# Designing a minibinder for an archaeal NusA-like protein

A methionine opens the target chain, offering a flexible, greasy side chain beside a helix that mixes charged, polar and nonpolar residues. The target is an archaeal transcription elongation factor NusA-like protein, possibly a single domain of it, and the binder is a 94-residue minibinder. All structures and binding outcomes here are computed, not measured.

Target sequence: MEEIRMMNAVQQLTRVMPKDCIIEENLVSFLIPSKLMGKAIGKKAVNIKELENSLKKRVEFVAEYEKAEDVFANALEVNYLSSKKTDSKIVLNLNSISKAKVMKNNSRMKRVKELIKRNYGAELVIK

Starting binder sequence: QRFRLDVNLSVEEAEALLDIVEEAARGEGEGRADRRLERFYEEAGFSEAKRRDIRQFLLRFYNAAFQGDPEPTPEGRRRFERASRRLREQVRRQ

Folding the sequences together gives this model.
């Protein structure tokens, strides 16, 4: 129920309904429809700042896209060379620069992979 | 107008879910309610899609009870409990 309470706080402050969230000790990450990211963030990030004050945690927004690959690429600020899809796996091929960038953001990568598992039914793997 | 459980659940599953929801509404530790919810999903064998449907239902239900408050209020908890009882009665009549 903590997840539901956190998502309700976002909806009430921003009028954007989150799809999901991942709660950590000092951070909460929300999956937000990409078309509504600007509304959720607010002018000069006012909504994020108010949420952080209210929730007593850092706030991260992850943009939802139709393809899980695009959720990952956008959230980690990388491009992928290719993707291969099987029943329950998505294998992303990244160049070495993009791999290094992802590895520098290991905690964010793990949260984004969990959101993808929960919302797309797929395990995303980096090759 | 009236809140409905619009996820496909058996009567037993719906009552188990509502038991967890009522525990959370009493404010007796969201961590315990969250662990019960995870166990409920695992024991029922719910797909990720069904878990998403339940999550969206709970969000709508929570939002209706707490009406814009970022934290639960005593009045919101009472509304939540009353709505939960009505929903349980509807489920049992099916």
């Amino acid at each position: 129920m903590e997840e539901i309470r956190m998502m309700n706080a976002v909806q009430q402050l921003t009028r954007v309904m989150p799809k999901d969230c991942i709660i950590e000790e000092n951070l909460v990450s929300f999956l937000i429809p990409s078309k509504l990211m600007g509304k959720a963030i607010g002018k000069k990030a006012v909504n994020i700042k108010e949420l952080e004050n209210s929730l007593k945690k850092r706030v991260e927004f992850v943009a939802e896209y139709e393809k899980a690959e695009d959720v990952f690429a956008n959230a980690l600020e990388v491009n992928y060379l290719s993707s291969k899809k099987t029943d329950s796996k998505i294998v992303l091929n990244l160049n070495s620069i993009s791999k290094a960038k992802v590895m520098k953001n290991n905690s964010r990568m793990k949260r984004v992979k969990e959101l993808i598992k929960r919302n797309y039914g797929a395990e995303l793997v980096i090759k | 107008q009236r809140f409905r459980l619009d996820v496909n659940l058996s009567v037993e599953e719906a009552e188990a879910l509502l038991d967890i929801v009522e525990e959370a509404a009493r404010g007796e530790g969201e961590g315990r309610a969250d662990r019960r919810l995870e166990r409920f999903y695992e024991e029922a064998g719910f797909s990720e899609a069904k878990r998403r449907d339940i999550r969206q239902f709970l969000l709508r239900f929570y939002n209706a009870a707490f009406q814009g408050d970022p934290e639960p209020t005593p009045e919101g908890r009472r509304r939540f409990e009353r709505a939960s009882r009505r929903l349980r009665e509807q489920v049992r009549r099916q």

Each mutant carries one substitution in the binder and is compared with the running best, which at first is the starting design.

## 1. Q67P

Problem: Is the binder predicted to bind the target better with Q67P?

Solution: Yes, better. The starting design has no reliable placement on the target, whereas the mutant settles into one, with its loop residue P67 just grazing target Q12. So faint a contact explains little; proline may instead help by restricting the loop's shape. Q67P is carried forward.

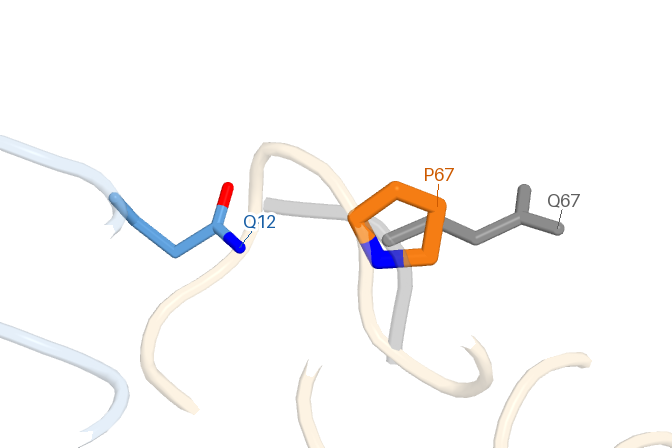
Q67P near target Q12, with the old side chain in gray, the new one in orange and the target residue in blue. The close-ups each come from a single predicted structure, whose polar contacts are dashed; only those that persist from model to model count as bonds in the text.

## 2. P67L

Problem: Would you expect the P67L mutant to bind more tightly or more loosely than the running best?

Solution: More loosely, the prediction says. Binder P67 only brushes target Q12, yet with leucine the binder's position becomes uncertain. This suggests that proline's backbone constraint matters more here than a larger hydrophobic surface. P67 stays.

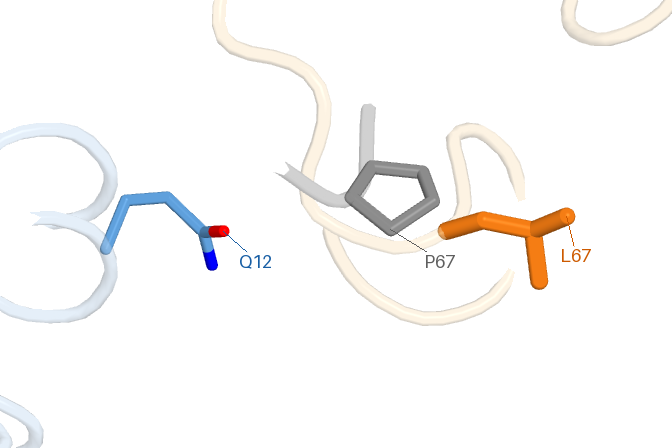
P67L beside target Q12.

## 3. L59R

Problem: Is it true, as a colleague thinks, that the L59R mutant is predicted to bind more poorly?

Solution: Yes, far more poorly. L59, on binder helix 3, nestles against target M7, N8 and M17, and the arginine mutant finds no convincing fit. A long, charged side chain probably suits this methionine-lined patch badly. L59 is kept.

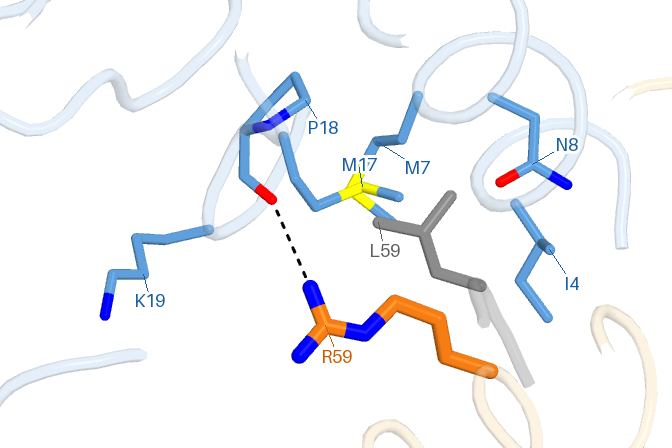
L59R among target I4, M7, N8, M17, P18 and K19.

## 4. L58A

Problem: Does L58A improve predicted binding?

Solution: No, it makes it far worse. L58, also on binder helix 3, rests against target I4; with alanine, no dependable complex emerges. A methyl group is probably too short to preserve the hydrophobic contact between those branched side chains. The binder keeps L58.

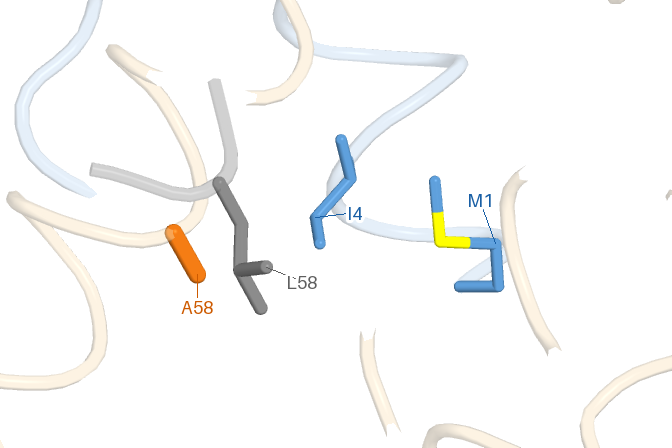
L58A with target M1 and I4.

## 5. D34R

Problem: Does the D34R mutant bind more tightly or more loosely in the model?

Solution: Far more loosely. D34, on binder helix 2, lies against target M1 and hydrogen-bonds to the backbone of target M1 and E2, despite the nearby negative charge of E2. Arginine would remove that repulsion, but the mutant cannot be placed with confidence. The backbone bonds likely matter more than matching charges, and D34 remains.

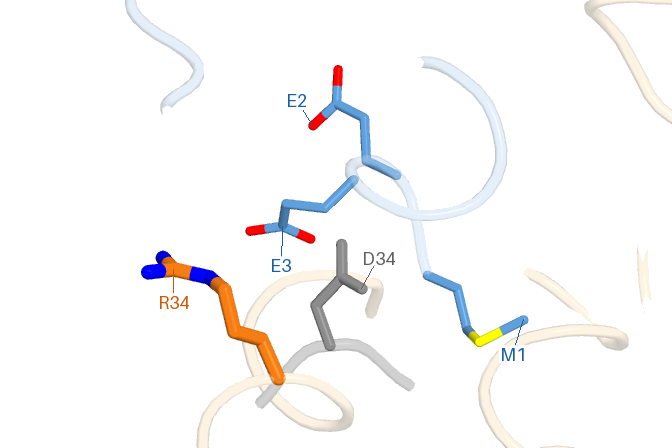
D34R near target M1, E2 and E3.

## 6. D34H

Problem: A colleague expects the D34H mutant to bind more poorly than the running best. Does the prediction agree?

Solution: Yes, it does. Aspartate engages the backbone of target M1 and E2, while histidine leaves the docking unresolved. Histidine can form hydrogen bonds, but its ring may be unable to present them where a small oxygen-bearing group does. The substitution is dropped.

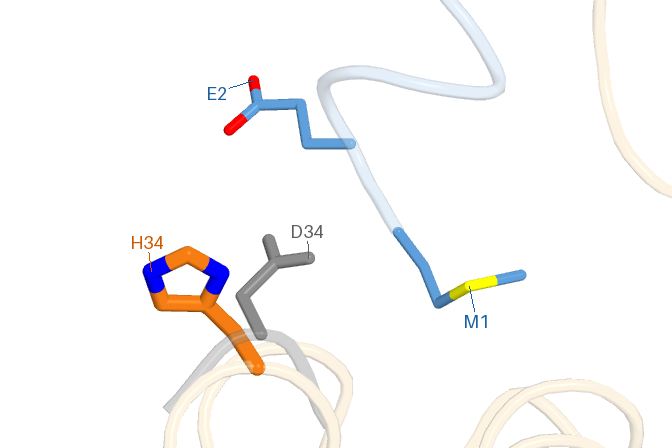
D34H beside target M1 and E2.

## 7. Q56D

Problem: Is modelled binding better with Q56D?

Solution: No, far worse. From binder helix 3, Q56 hydrogen-bonds to the backbone of target P18 and K19; the mutant has no trustworthy bound arrangement. Aspartate is shorter and cannot donate a hydrogen bond as glutamine's amide can, so it probably fails to reach and satisfy that backbone. Q56 stays.

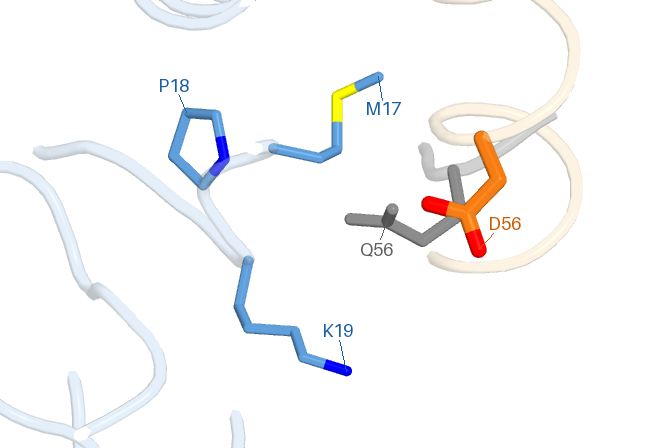
Q56D with target M17, P18 and K19.

## 8. D34A

Problem: Could you say whether D34A tightens or loosens predicted binding?

Solution: It loosens it greatly. Alanine has no side-chain oxygen to bond with the backbone of target M1 and E2, and the binder loses its well-defined position. Since even this small residue fares badly, bulk alone seems unlikely to explain the losses at this position. D34 is retained.

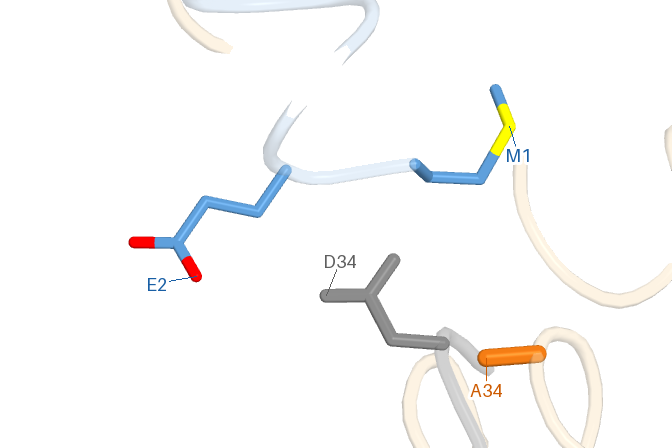
D34A next to target M1 and E2.

## 9. Y62F

Problem: Is a colleague correct to expect poorer binding from the Y62F mutant?

Solution: Yes, predicted binding is poorer. Y62, on binder helix 3, lies across target I4, R5 and N8. Phenylalanine removes only the hydroxyl, yet the complex becomes uncertain. No hydrogen bond from that hydroxyl to the target is seen, so the contacts do not explain the loss. Y62 stays.

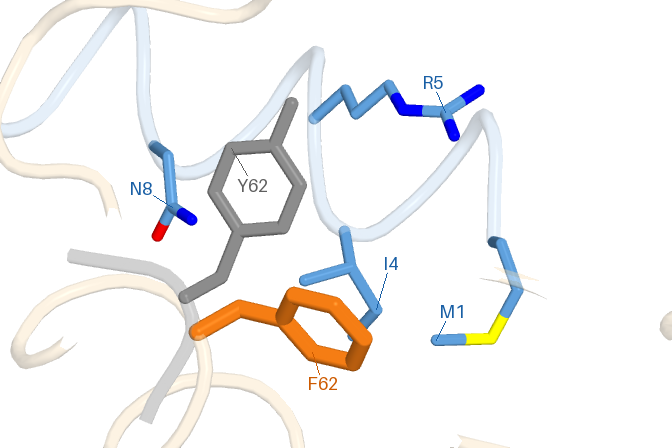
Y62F among target M1, I4, R5 and N8.

## 10. E48Y

Problem: Is the binder expected to bind better with E48Y?

Solution: Yes, better. E48, on binder helix 3, leans on target R118, while the new tyrosine lies against target N119, Y120 and G121, where a helix gives way to a loop. Its broad ring plausibly covers this surface better than glutamate can. E48Y joins the running best.

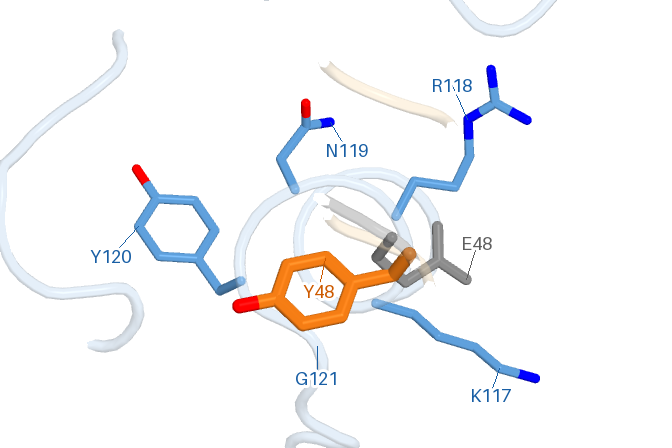
E48Y with target K117, R118, N119, Y120 and G121.

## 11. N63S

Problem: Is the N63S mutant computed to bind more tightly or more loosely than the running best?

Solution: More tightly. N63, on binder helix 3, hydrogen-bonds to target N8 and Q11. Serine keeps only the bond to N8, while binder Q56 gains contact with target K19. The smaller residue may let the helix seat more comfortably, outweighing the lost bond. N63S is carried forward.

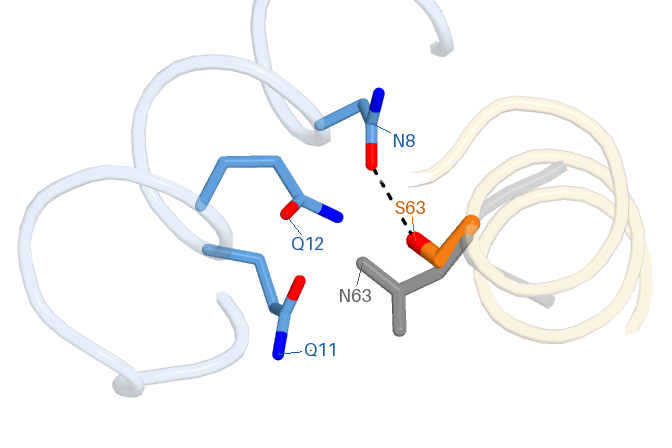
N63S near target N8, Q11 and Q12.

## 12. F3I

Problem: A colleague thinks the F3I mutant binds more poorly. Is that the prediction?

Solution: No, predicted binding is comparable. Neither residue at this binder loop position touches the target consistently. Elsewhere, binder E30 trades contact with target M1 for target R5, apparently an even exchange. F3 stays.

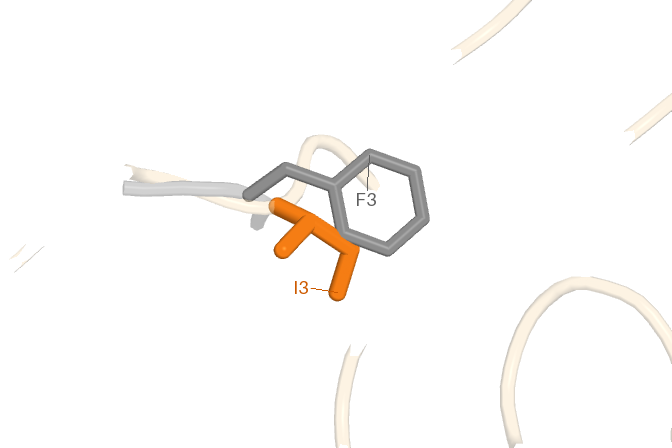
F3I, with no target residue close enough to draw.

## 13. A16R

Problem: Does A16R give better computed binding?

Solution: No, about the same. On binder helix 1, neither alanine nor arginine makes lasting contact with the target, which probably explains why the added charge is tolerated. Binder E30 picks up contact with target R5, without evident benefit. The running best is unchanged.

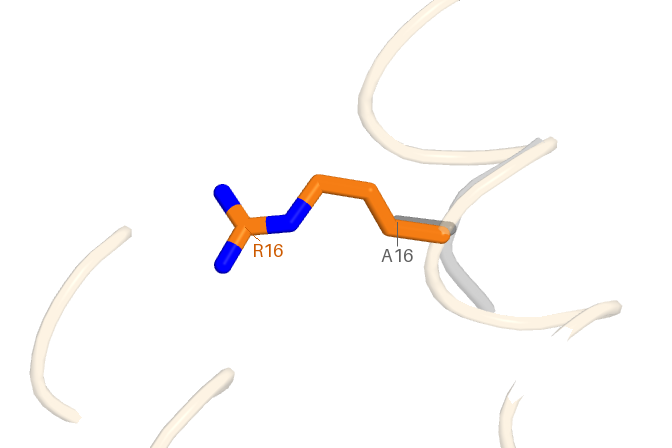
A16R, with no target residue near enough to show.

## 14. D34T

Problem: Would you expect tighter or looser binding from the D34T mutant?

Solution: Neither; it is predicted to bind about as well. Threonine preserves the hydrogen bonds to the backbone of target M1 and E2, while shedding both the packing against M1 and the repulsion from E2. The requirement therefore seems to be a short side chain with a well-placed oxygen, charged or not. With no clear gain, D34 stays.

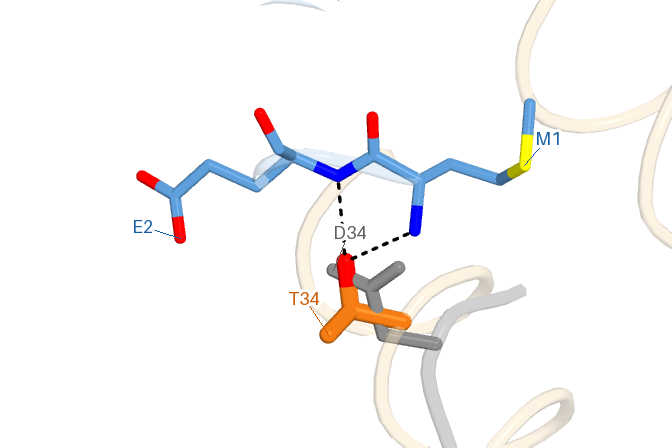
D34T beside target M1 and E2.

## 15. Y62S

Problem: Is it true, as a colleague suggests, that Y62S weakens predicted binding?

Solution: Yes, greatly. In the running best, Y62 spreads over target M1, I4, R5 and N8, whereas serine scarcely reaches I4 and N8. Binder E30 also loses its packing against target M1, as does binder Q56 against target K19. The large ring appears to support the wider interface, and Y62 is kept.

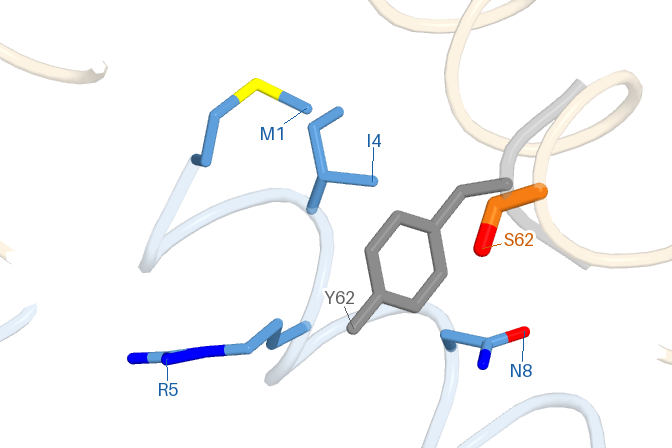
Y62S among target M1, I4, R5 and N8.

## 16. L59Y

Problem: Does the modelled binder bind better with L59Y?

Solution: No, far worse. Tyrosine keeps leucine's contacts with target M7, N8 and M17, adds target Q11 and P18, and hydrogen-bonds to the M7 backbone. However, binder Q56 loses its bond to the backbone of target P18. Like arginine, tyrosine may be too large and polar for this patch, disturbing its neighbours despite the extra contacts. L59 remains.

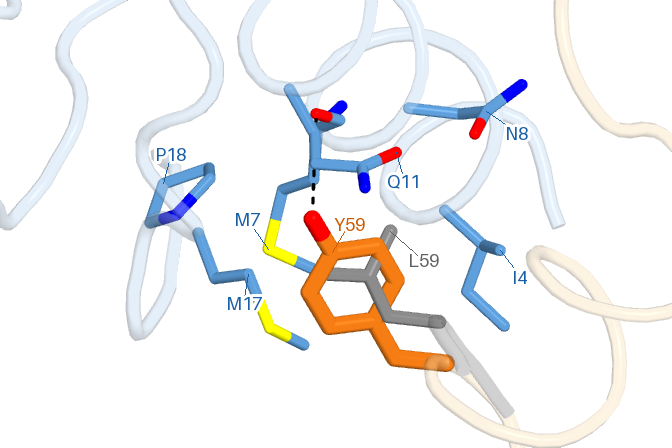
L59Y with target I4, M7, N8, Q11, M17 and P18.

## 17. R2P

Problem: Can you tell whether the R2P mutant is predicted to bind more tightly or more loosely?

Solution: More tightly. This binder loop position has no persistent target contact before or after, although binder E71 gains a hydrogen bond to target S54. Any effect is presumably indirect, and the contacts do not show how it arises. R2P is carried forward.

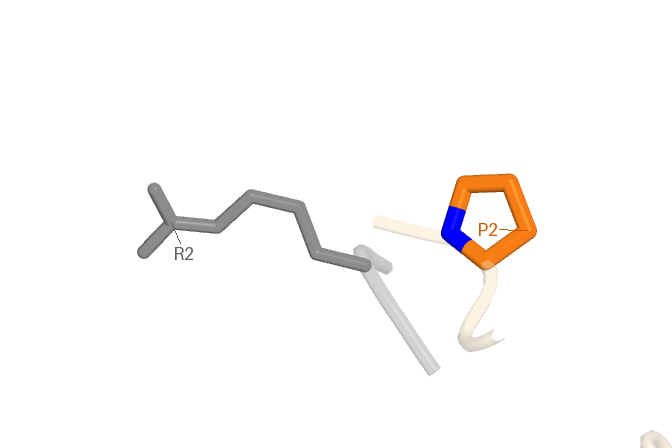
R2P, with the old binder laid onto the new pose and no target residue close enough to draw.

## 18. D34M

Problem: A colleague expects poorer binding with D34M. Does the model bear that out?

Solution: Yes, predicted binding is far poorer. Methionine touches target E3 but gives up aspartate's bonds to the backbone of target M1 and E2, and binder E71 loses its bond to target S54. Nonpolar contact apparently cannot replace a short hydrogen-bonding group here. D34 stays.

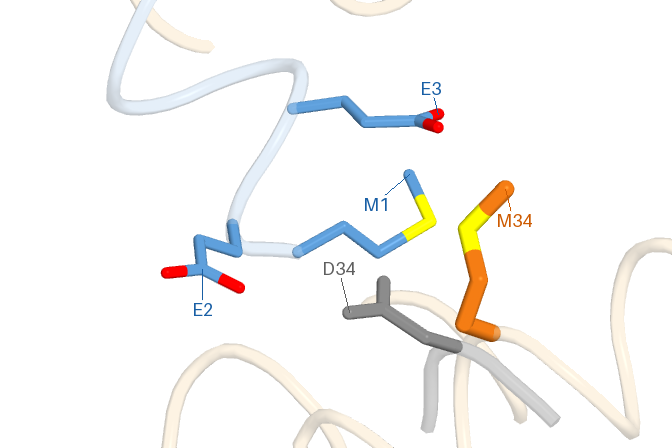
D34M near target M1, E2 and E3.

## The final design

The overall best is mutant 17, which combines Q67P, E48Y, N63S and R2P. It is predicted to bind far better than the starting design, and its interface is modelled with confidence.

Final binder sequence: QPFRLDVNLSVEEAEALLDIVEEAARGEGEGRADRRLERFYEEAGFSYAKRRDIRQFLLRFYSAAFPGDPEPTPEGRRRFERASRRLREQVRRQ

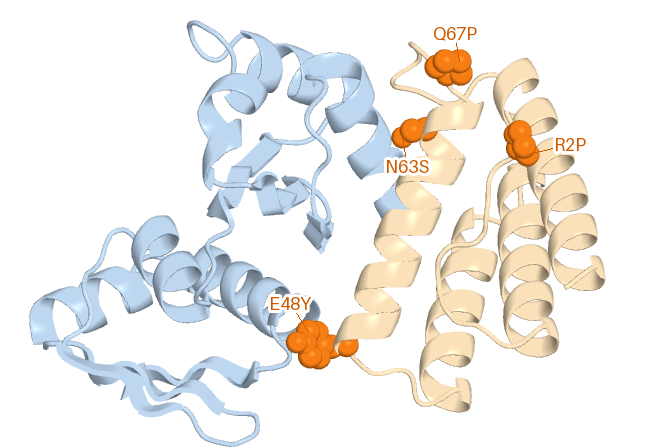
The whole final complex, with the target in pale blue, the binder in pale orange and side chains that differ from the start as orange spheres.

## What this target wants from a binder

The predictions favor an interface built around binder helix 3. They prefer leucine at 58 against target I4, leucine at 59 against target M7 and M17, and tyrosine at 62 across target I4, R5 and N8. Around this core, they favor glutamine at 56 for the backbone of target P18 and K19, a small serine at 63 for target N8, and tyrosine at 48 over target N119 to G121.

On binder helix 2, position 34 does best with aspartate or threonine, both of which bond to the backbone of target M1 and E2. Prolines at binder loop positions 2 and 67 are favored, probably for indirect reasons. The final model also has salt bridges from binder E30 to target R5 and from binder R55 to target D20, though no mutant tests them.

The predictions argue against shrinking binder L58 or Y62, removing the Y62 hydroxyl, putting arginine or tyrosine at 59, changing Q56 to aspartate, or replacing P67 with leucine. At binder position 34, they disfavor bulky or nonpolar side chains, even one whose charge complements the neighbouring target glutamate.